Swaps in an antibody Fv against a nucleotidyl transferase domain

The binder, an antibody Fv, covered a surface built from two helices, their neighbouring loops and a short stretch of strand, with charged side chains interspersed among hydrophobic ones. The target was a polymerase nucleotidyl transferase domain-containing protein from Verrucomicrobiae.

Target sequence: MKIGFDNLAMARVCRAHGVAKLESFGSVLRADFRPDSDVDLLATLRPEAESRTGLLEWVGLREELADLFGRPVDLLSRPLVERSRNPFRKAAILNHTETLYAEG

Starting design: VH: EVQLQQSGPGLVKPSQTLSLTCAISGDSITKPLVKWNWIRQSPSRGLEWLGRTRVYLPGVNDYAVSVKSRITINPDTSKNQFSLQLNSVTPEDTAVYYCARRGRNFNRKGSPGGLDVWGQGTMVTVSS VL: QAVVTQPASVSGSPGQSITISCTGTSSDVRRYNYISWYQQHPGKAPKLIIYEVSKRPSGISYRFSGSKSGNTASLTISGLQAEDEANYYCSSAGYQMSFGGGTKVTVL

All structures and outcomes here came from computational prediction, and none was measured. H: and L: mark the binder's heavy and light chains, each numbered sequentially, while target residues have no prefix. Each mutant was made from, and compared with, the best design so far, called the working design.

1. In the H:P112I mutant, predicted recognition of the target was essentially intact. The proline, in CDR-H3, had rested on A66 and G70. Isoleucine kept both and reached D67, but the extra contact brought no evident benefit, and proline stayed.

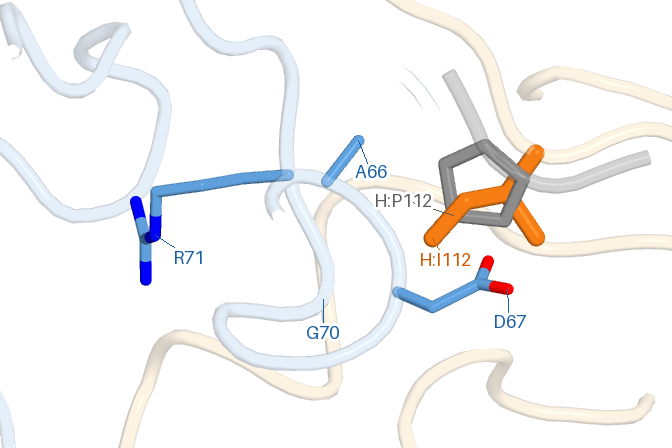
H:P112I beside A66, D67, G70 and R71, with the old side chain gray, the new one orange and target residues blue. Dashes in these pictures mark polar contacts in a single prediction; the description keeps to bonds found in a majority of the models.

2. Per the model, binding after H:R102K/L:V53N/L:Q96R moved upward, and this became the working design. Lysine preserved the CDR-H3 salt bridge to D67, and L:53 had no lasting contact in either form. In CDR-L3, arginine paired with D6 where glutamine had held nothing. That charge pair was a plausible source of the gain, though it was never tested alone.

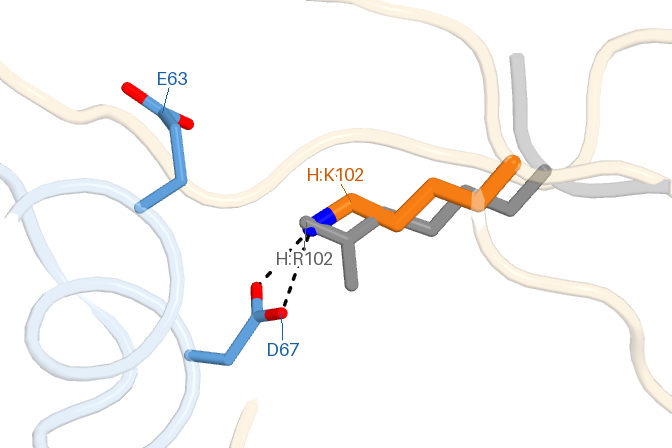
H:R102K with target E63 and D67.

3. Judged against the working design, H:N107A/H:G110A/L:Y32R conferred diminished predicted binding. In CDR-H3, H:107 lost its backbone hydrogen bond to R62, while H:A110 kept the main-chain bond to V73 and set its methyl against R62 and E63. In CDR-L1, arginine lay on P35 as tyrosine had. The lost bond or crowding at H:110 may have been responsible.

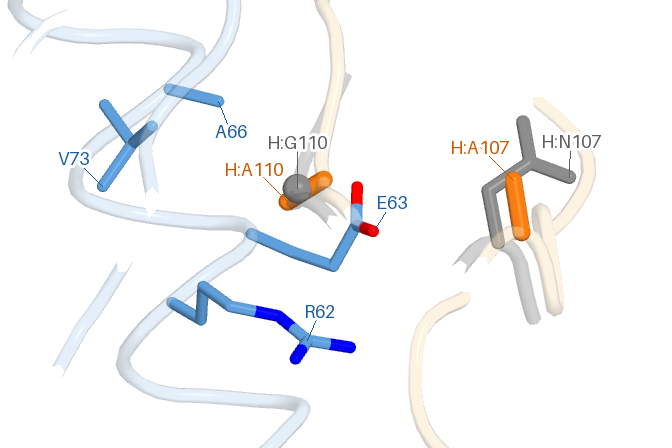
H:G110A and H:N107A near R62, E63, A66 and V73.

4. Carrying L:N33D, the binder was expected to attach less firmly. This CDR-L1 residue stayed against G70, and its hydrogen bond to R71 became a salt bridge. The contacts alone did not explain the loss; perhaps stripping water from a carboxylate cost more than the pairing returned.

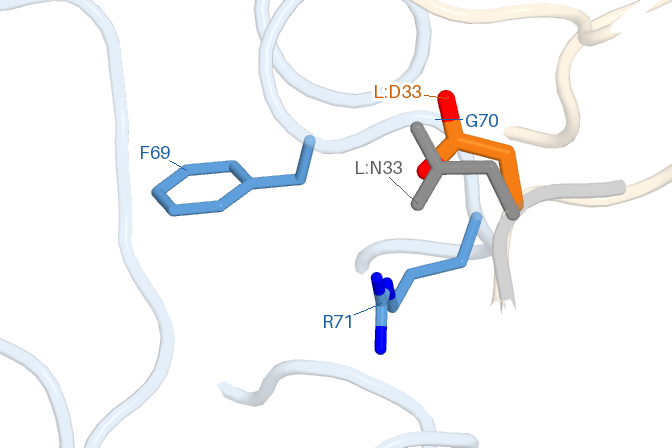
L:N33D alongside F69, G70 and R71.

5. Mutant H:L33A/H:P112Y/L:Y32V showed a loss in computed affinity. In CDR-H1, alanine kept V59 but exchanged L56 for E63, and L:V32 traded P35 for a backbone hydrogen bond to R71. H:Y112 gave up proline's seat on G70, R71 and P72 and only grazed D67, suggesting that an aromatic ring fitted this loop poorly.

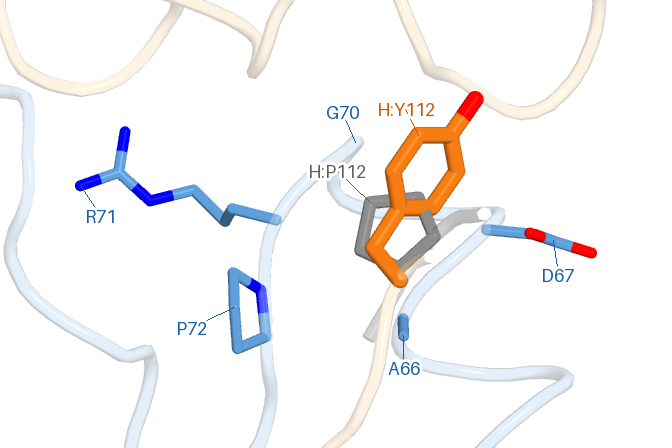
H:P112Y with A66, D67, G70, R71 and P72.

6. In the H:N105T/H:G110S/L:Y34S mutant, modelled recognition was far poorer. Threonine largely withdrew from E63, and H:S111 lost its backbone bond to that residue, although H:S110 added hydrogen bonds to R62 and E63. In CDR-L1, L:S34 lost the tyrosine's packing on R71 and P72 and its main-chain bond to G70. Any of the three could have contributed.

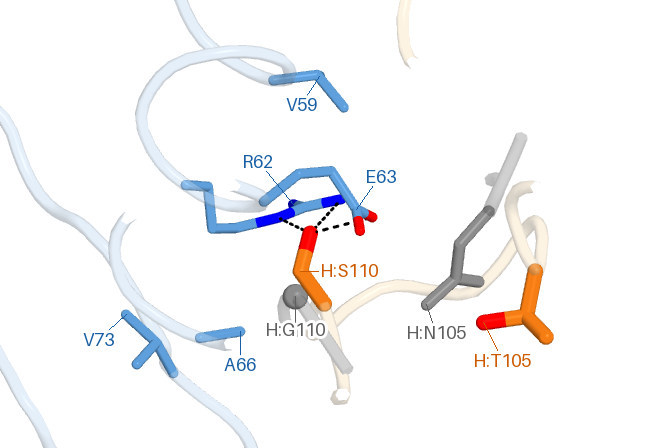
H:G110S and H:N105T among V59, R62, E63, A66 and V73.

7. Predicted binding after H:L33V/H:F106L rose, and both swaps were carried forward. Valine sat on V59 and E63 instead of L56 and V59, and H:L106 brushed L56, V59 and R62 where phenylalanine had no steady partner. H:N105 gained a backbone bond to R62, and H:R108 a salt bridge to D74. The smaller side chains may together have let CDR-H3 settle against the target.

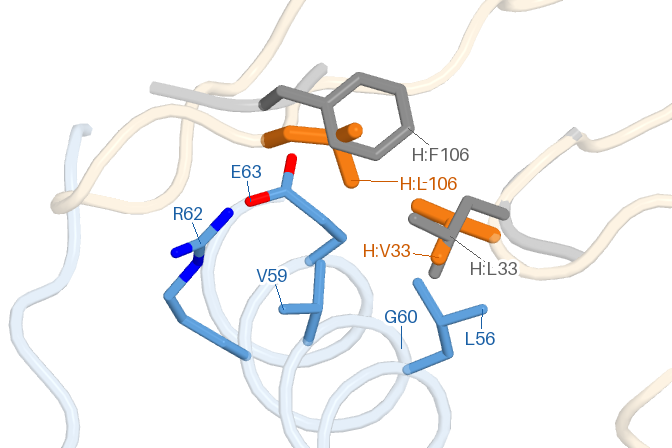
H:L33V and H:F106L facing L56, V59, G60, R62 and E63.

8. Against the new working design, H:G110P diminished computed binding. Proline pressed on R62 and E63 but lost the main-chain bond to V73, as might be expected of a residue without an amide hydrogen. H:N105 also let go of R62 and E63, and two new salt bridges did not compensate. Like alanine and serine, proline may have taken up space best left empty.

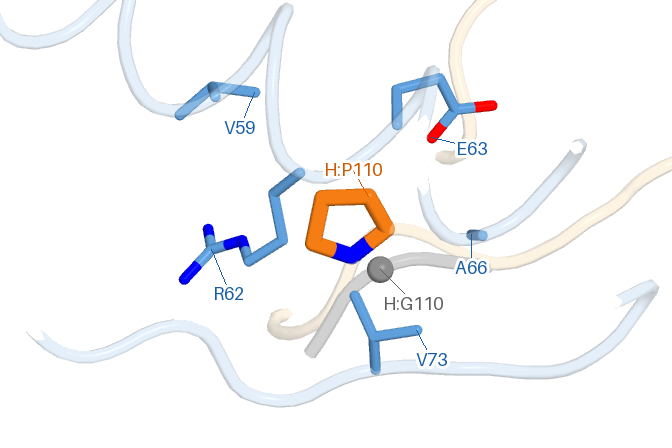
H:G110P amid V59, R62, E63, A66 and V73.

9. With H:S111R/L:Y32W, the binder was predicted to attach much less firmly. Serine had lain lightly against E63 and A66, whereas arginine reached P72, which H:P112 no longer touched. Tryptophan held neither P35 nor D36, and L:V29 lost I3 and R71. The added bulk seemed to unsettle both loops.

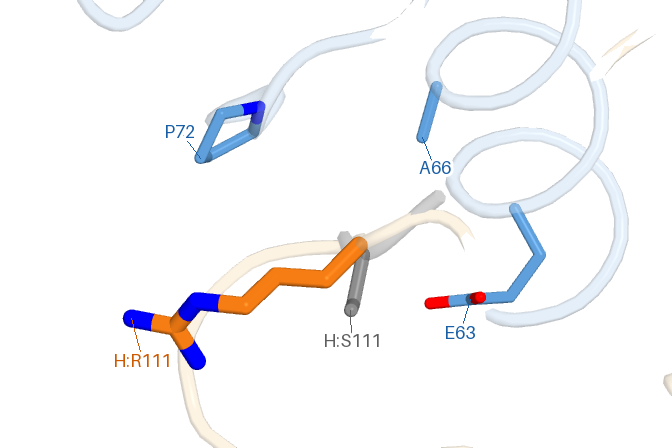
H:S111R with E63, A66 and P72.

10. Mutant L:Y34S gave no real change in computed affinity and was not kept. Serine lost the ring's packing on R71 and P72 but this time retained the main-chain bond to G70. The ring therefore looked dispensable, which pointed to the heavy-chain swaps or the combination in mutant 6, although the background had since changed.

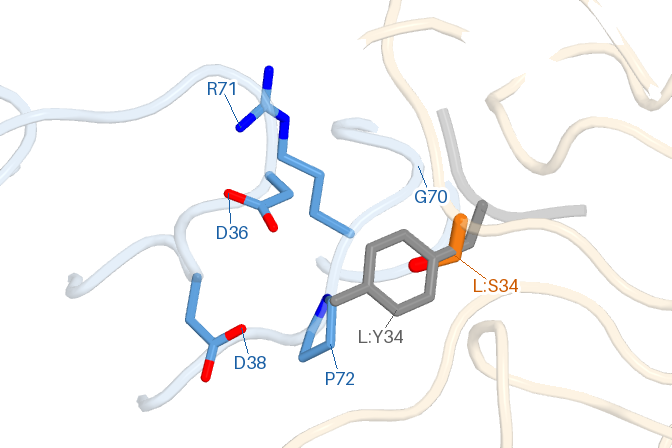
L:Y34S near D36, D38, G70, R71 and P72.

11. In the H:R104K/L:Y32P mutant, predicted recognition was much poorer. H:104 gave up only a glancing contact with L56. Proline at L:32 left P35 and D36 for R71, while its neighbours L:V29 and L:N33 lost I3 and G70, so a distorted CDR-L1 was one possible cause.

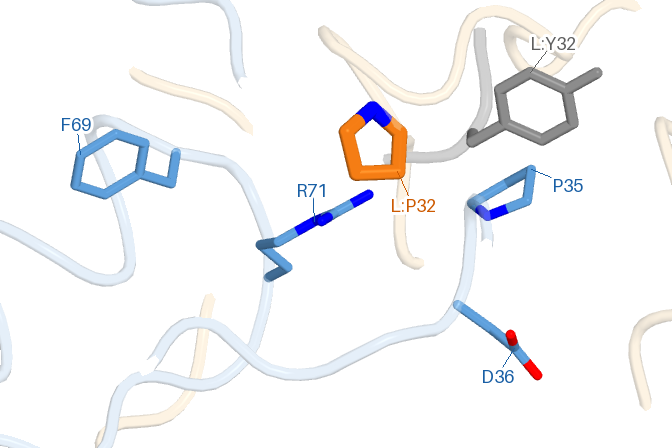
L:Y32P with P35, D36, F69 and R71.

12. Modelled binding after H:P32L moved downward. Leucine covered L56 just as proline had, yet the H:N105 hydrogen bond to E63 and the H:R108 salt bridge to D74 disappeared. Proline's rigidity in CDR-H1 may have helped to position CDR-H3.

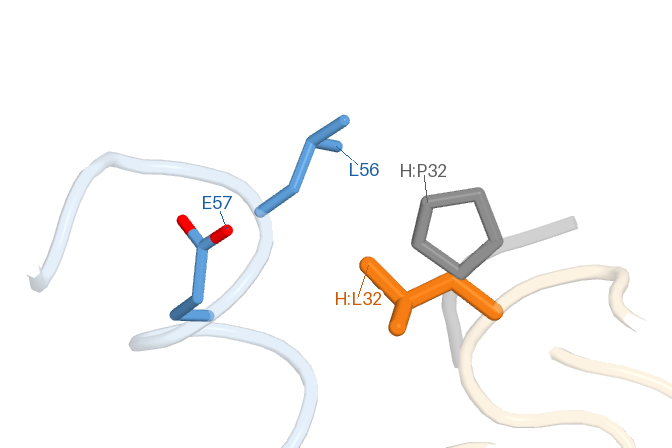
H:P32L next to L56 and E57.

13. Relative to the working design, H:L106S/L:G94R/L:Y95H greatly diminished predicted binding. In CDR-L3, arginine added hydrogen bonds to the backbone of G4, L68 and F69, while histidine kept A9, L68 and D67 but lost the tyrosine's bond to R12. H:S106 left the target, and H:N105 released R62 and E63. These losses apparently outweighed the new bonds.

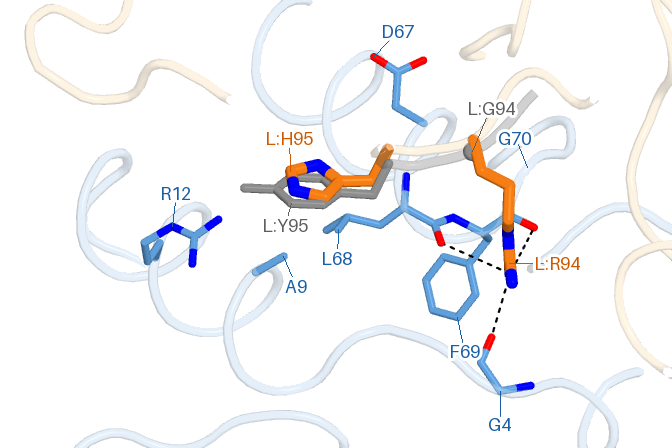
L:Y95H and L:G94R with G4, A9, R12, D67, L68, F69 and G70.

14. Carrying H:V60L, the binder was expected to attach more firmly, and this became the working design. Valine in CDR-H2 had only skimmed R12 and A16; the longer leucine packed against A16, as H:P58 now did too. H:L57 moved from A16 and H17 to E57, and H:Y56 lost its bond to E64. Better hydrophobic cover of the alanine probably accounted for the gain.

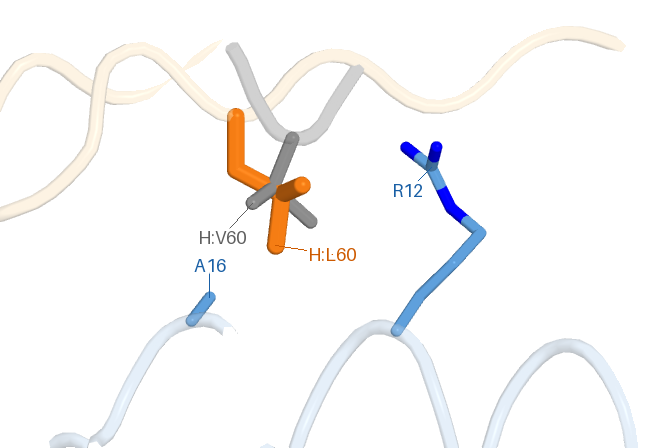
H:V60L opposite R12 and A16.

15. Mutant H:L57R/L:R30Y showed a large loss in computed affinity. Arginine left E57 and hydrogen-bonded to H17, and H:P58 came off A16. Tyrosine lost the faint contacts L:R30 had made with G4 and R71. Disturbance of the newly seated CDR-H2 was plausible, but the swaps could not be separated.

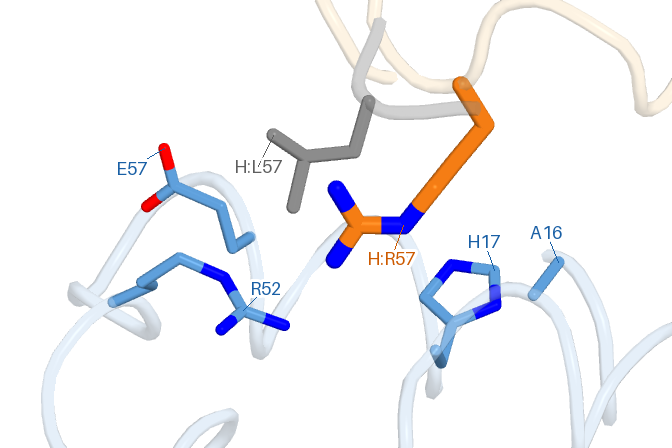
H:L57R with A16, H17, R52 and E57.

16. In the H:P58L/L:G94L/L:Y95N mutant, predicted recognition was far poorer. H:L58 lost A16, and L:L94 merely brushed the stretch from D67 to G70. L:N95 kept L68 and the main-chain bond to D67 but no longer reached A9. Uncovering both alanines may have been costly.

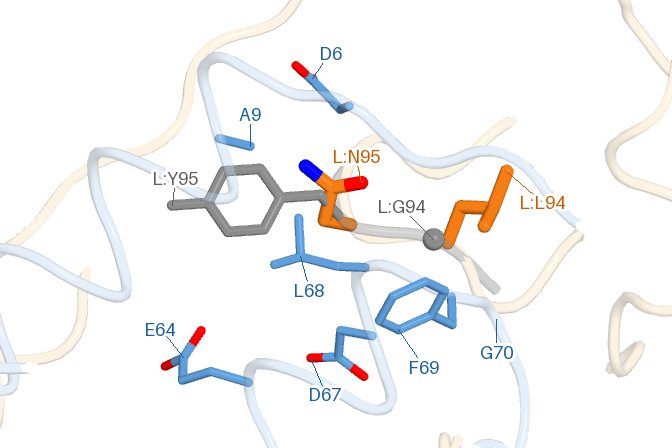
L:Y95N and L:G94L near D6, A9, E64, D67, L68, F69 and G70.

17. Per the model, binding after H:N105K/H:N107E/L:Y32F fell sharply. Lysine still lay against E63 but formed no salt bridge, and it lost the asparagine's hydrogen bonds to R62 and E63. H:E107 kept just its backbone bond to R62, and phenylalanine left P35. Charges that looked complementary had evidently found no ionic partners.

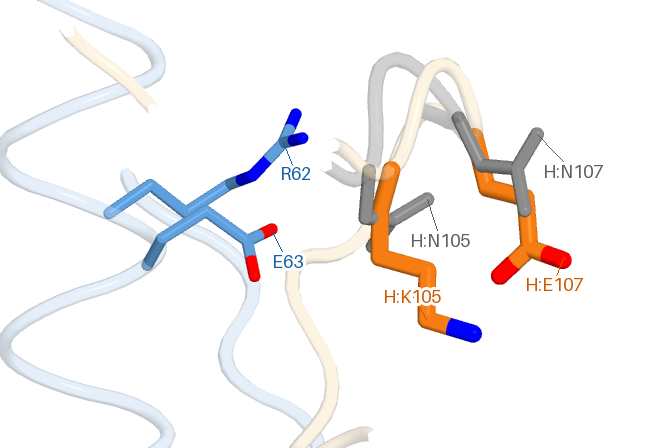
H:N105K and H:N107E with R62 and E63.

The best design overall was mutant 14, predicted to bind far better than the start. It carried H:L33V/H:V60L/H:R102K/H:F106L/L:V53N/L:Q96R, and its interface was modelled with confidence.

Final design: VH: EVQLQQSGPGLVKPSQTLSLTCAISGDSITKPVVKWNWIRQSPSRGLEWLGRTRVYLPGLNDYAVSVKSRITINPDTSKNQFSLQLNSVTPEDTAVYYCARKGRNLNRKGSPGGLDVWGQGTMVTVSS VL: QAVVTQPASVSGSPGQSITISCTGTSSDVRRYNYISWYQQHPGKAPKLIIYENSKRPSGISYRFSGSKSGNTASLTISGLQAEDEANYYCSSAGYRMSFGGGTKVTVL

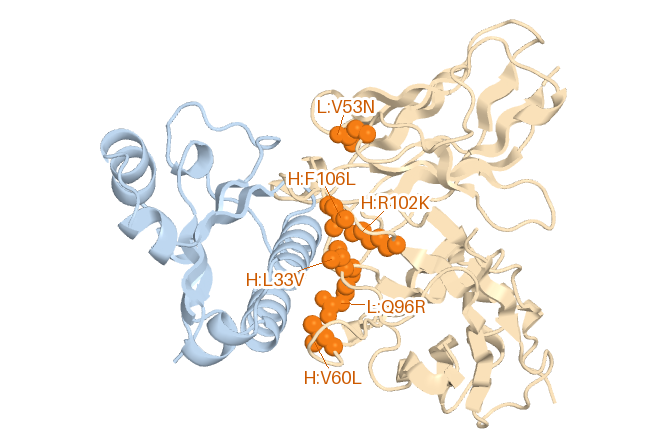
The whole final complex, target pale blue and binder pale orange, with side chains that differ from the start as orange spheres.

The predictions favored positive side chains facing the target's acids: H:K35 and H:R54 at E64, H:K35 and H:K102 at D67, H:R108 at D74, H:K109 at D38 and L:R96 at D6. They favored modest hydrophobic residues on the helices, with H:P32 on L56, H:V33 on V59, and H:P58 and H:L60 on A16, together with the L:Y95 ring over A9 and L68. Polar contacts were best served by neutral asparagines at H:105 and L:33 and by glycine at H:110, whose backbone bonded to V73.

Isoleucine at H:112 and serine at L:34 were tolerated. The swaps to avoid on direct evidence were aspartate at L:33, proline at H:110 and leucine at H:32. Replacing L:Y32, L:G94 or L:Y95 always accompanied a predicted loss, though only in combination with other swaps. Overall, the predictions favored keeping CDR-H3 seated along R62, E63 and the V73–D74 strand over adding contacts at its expense.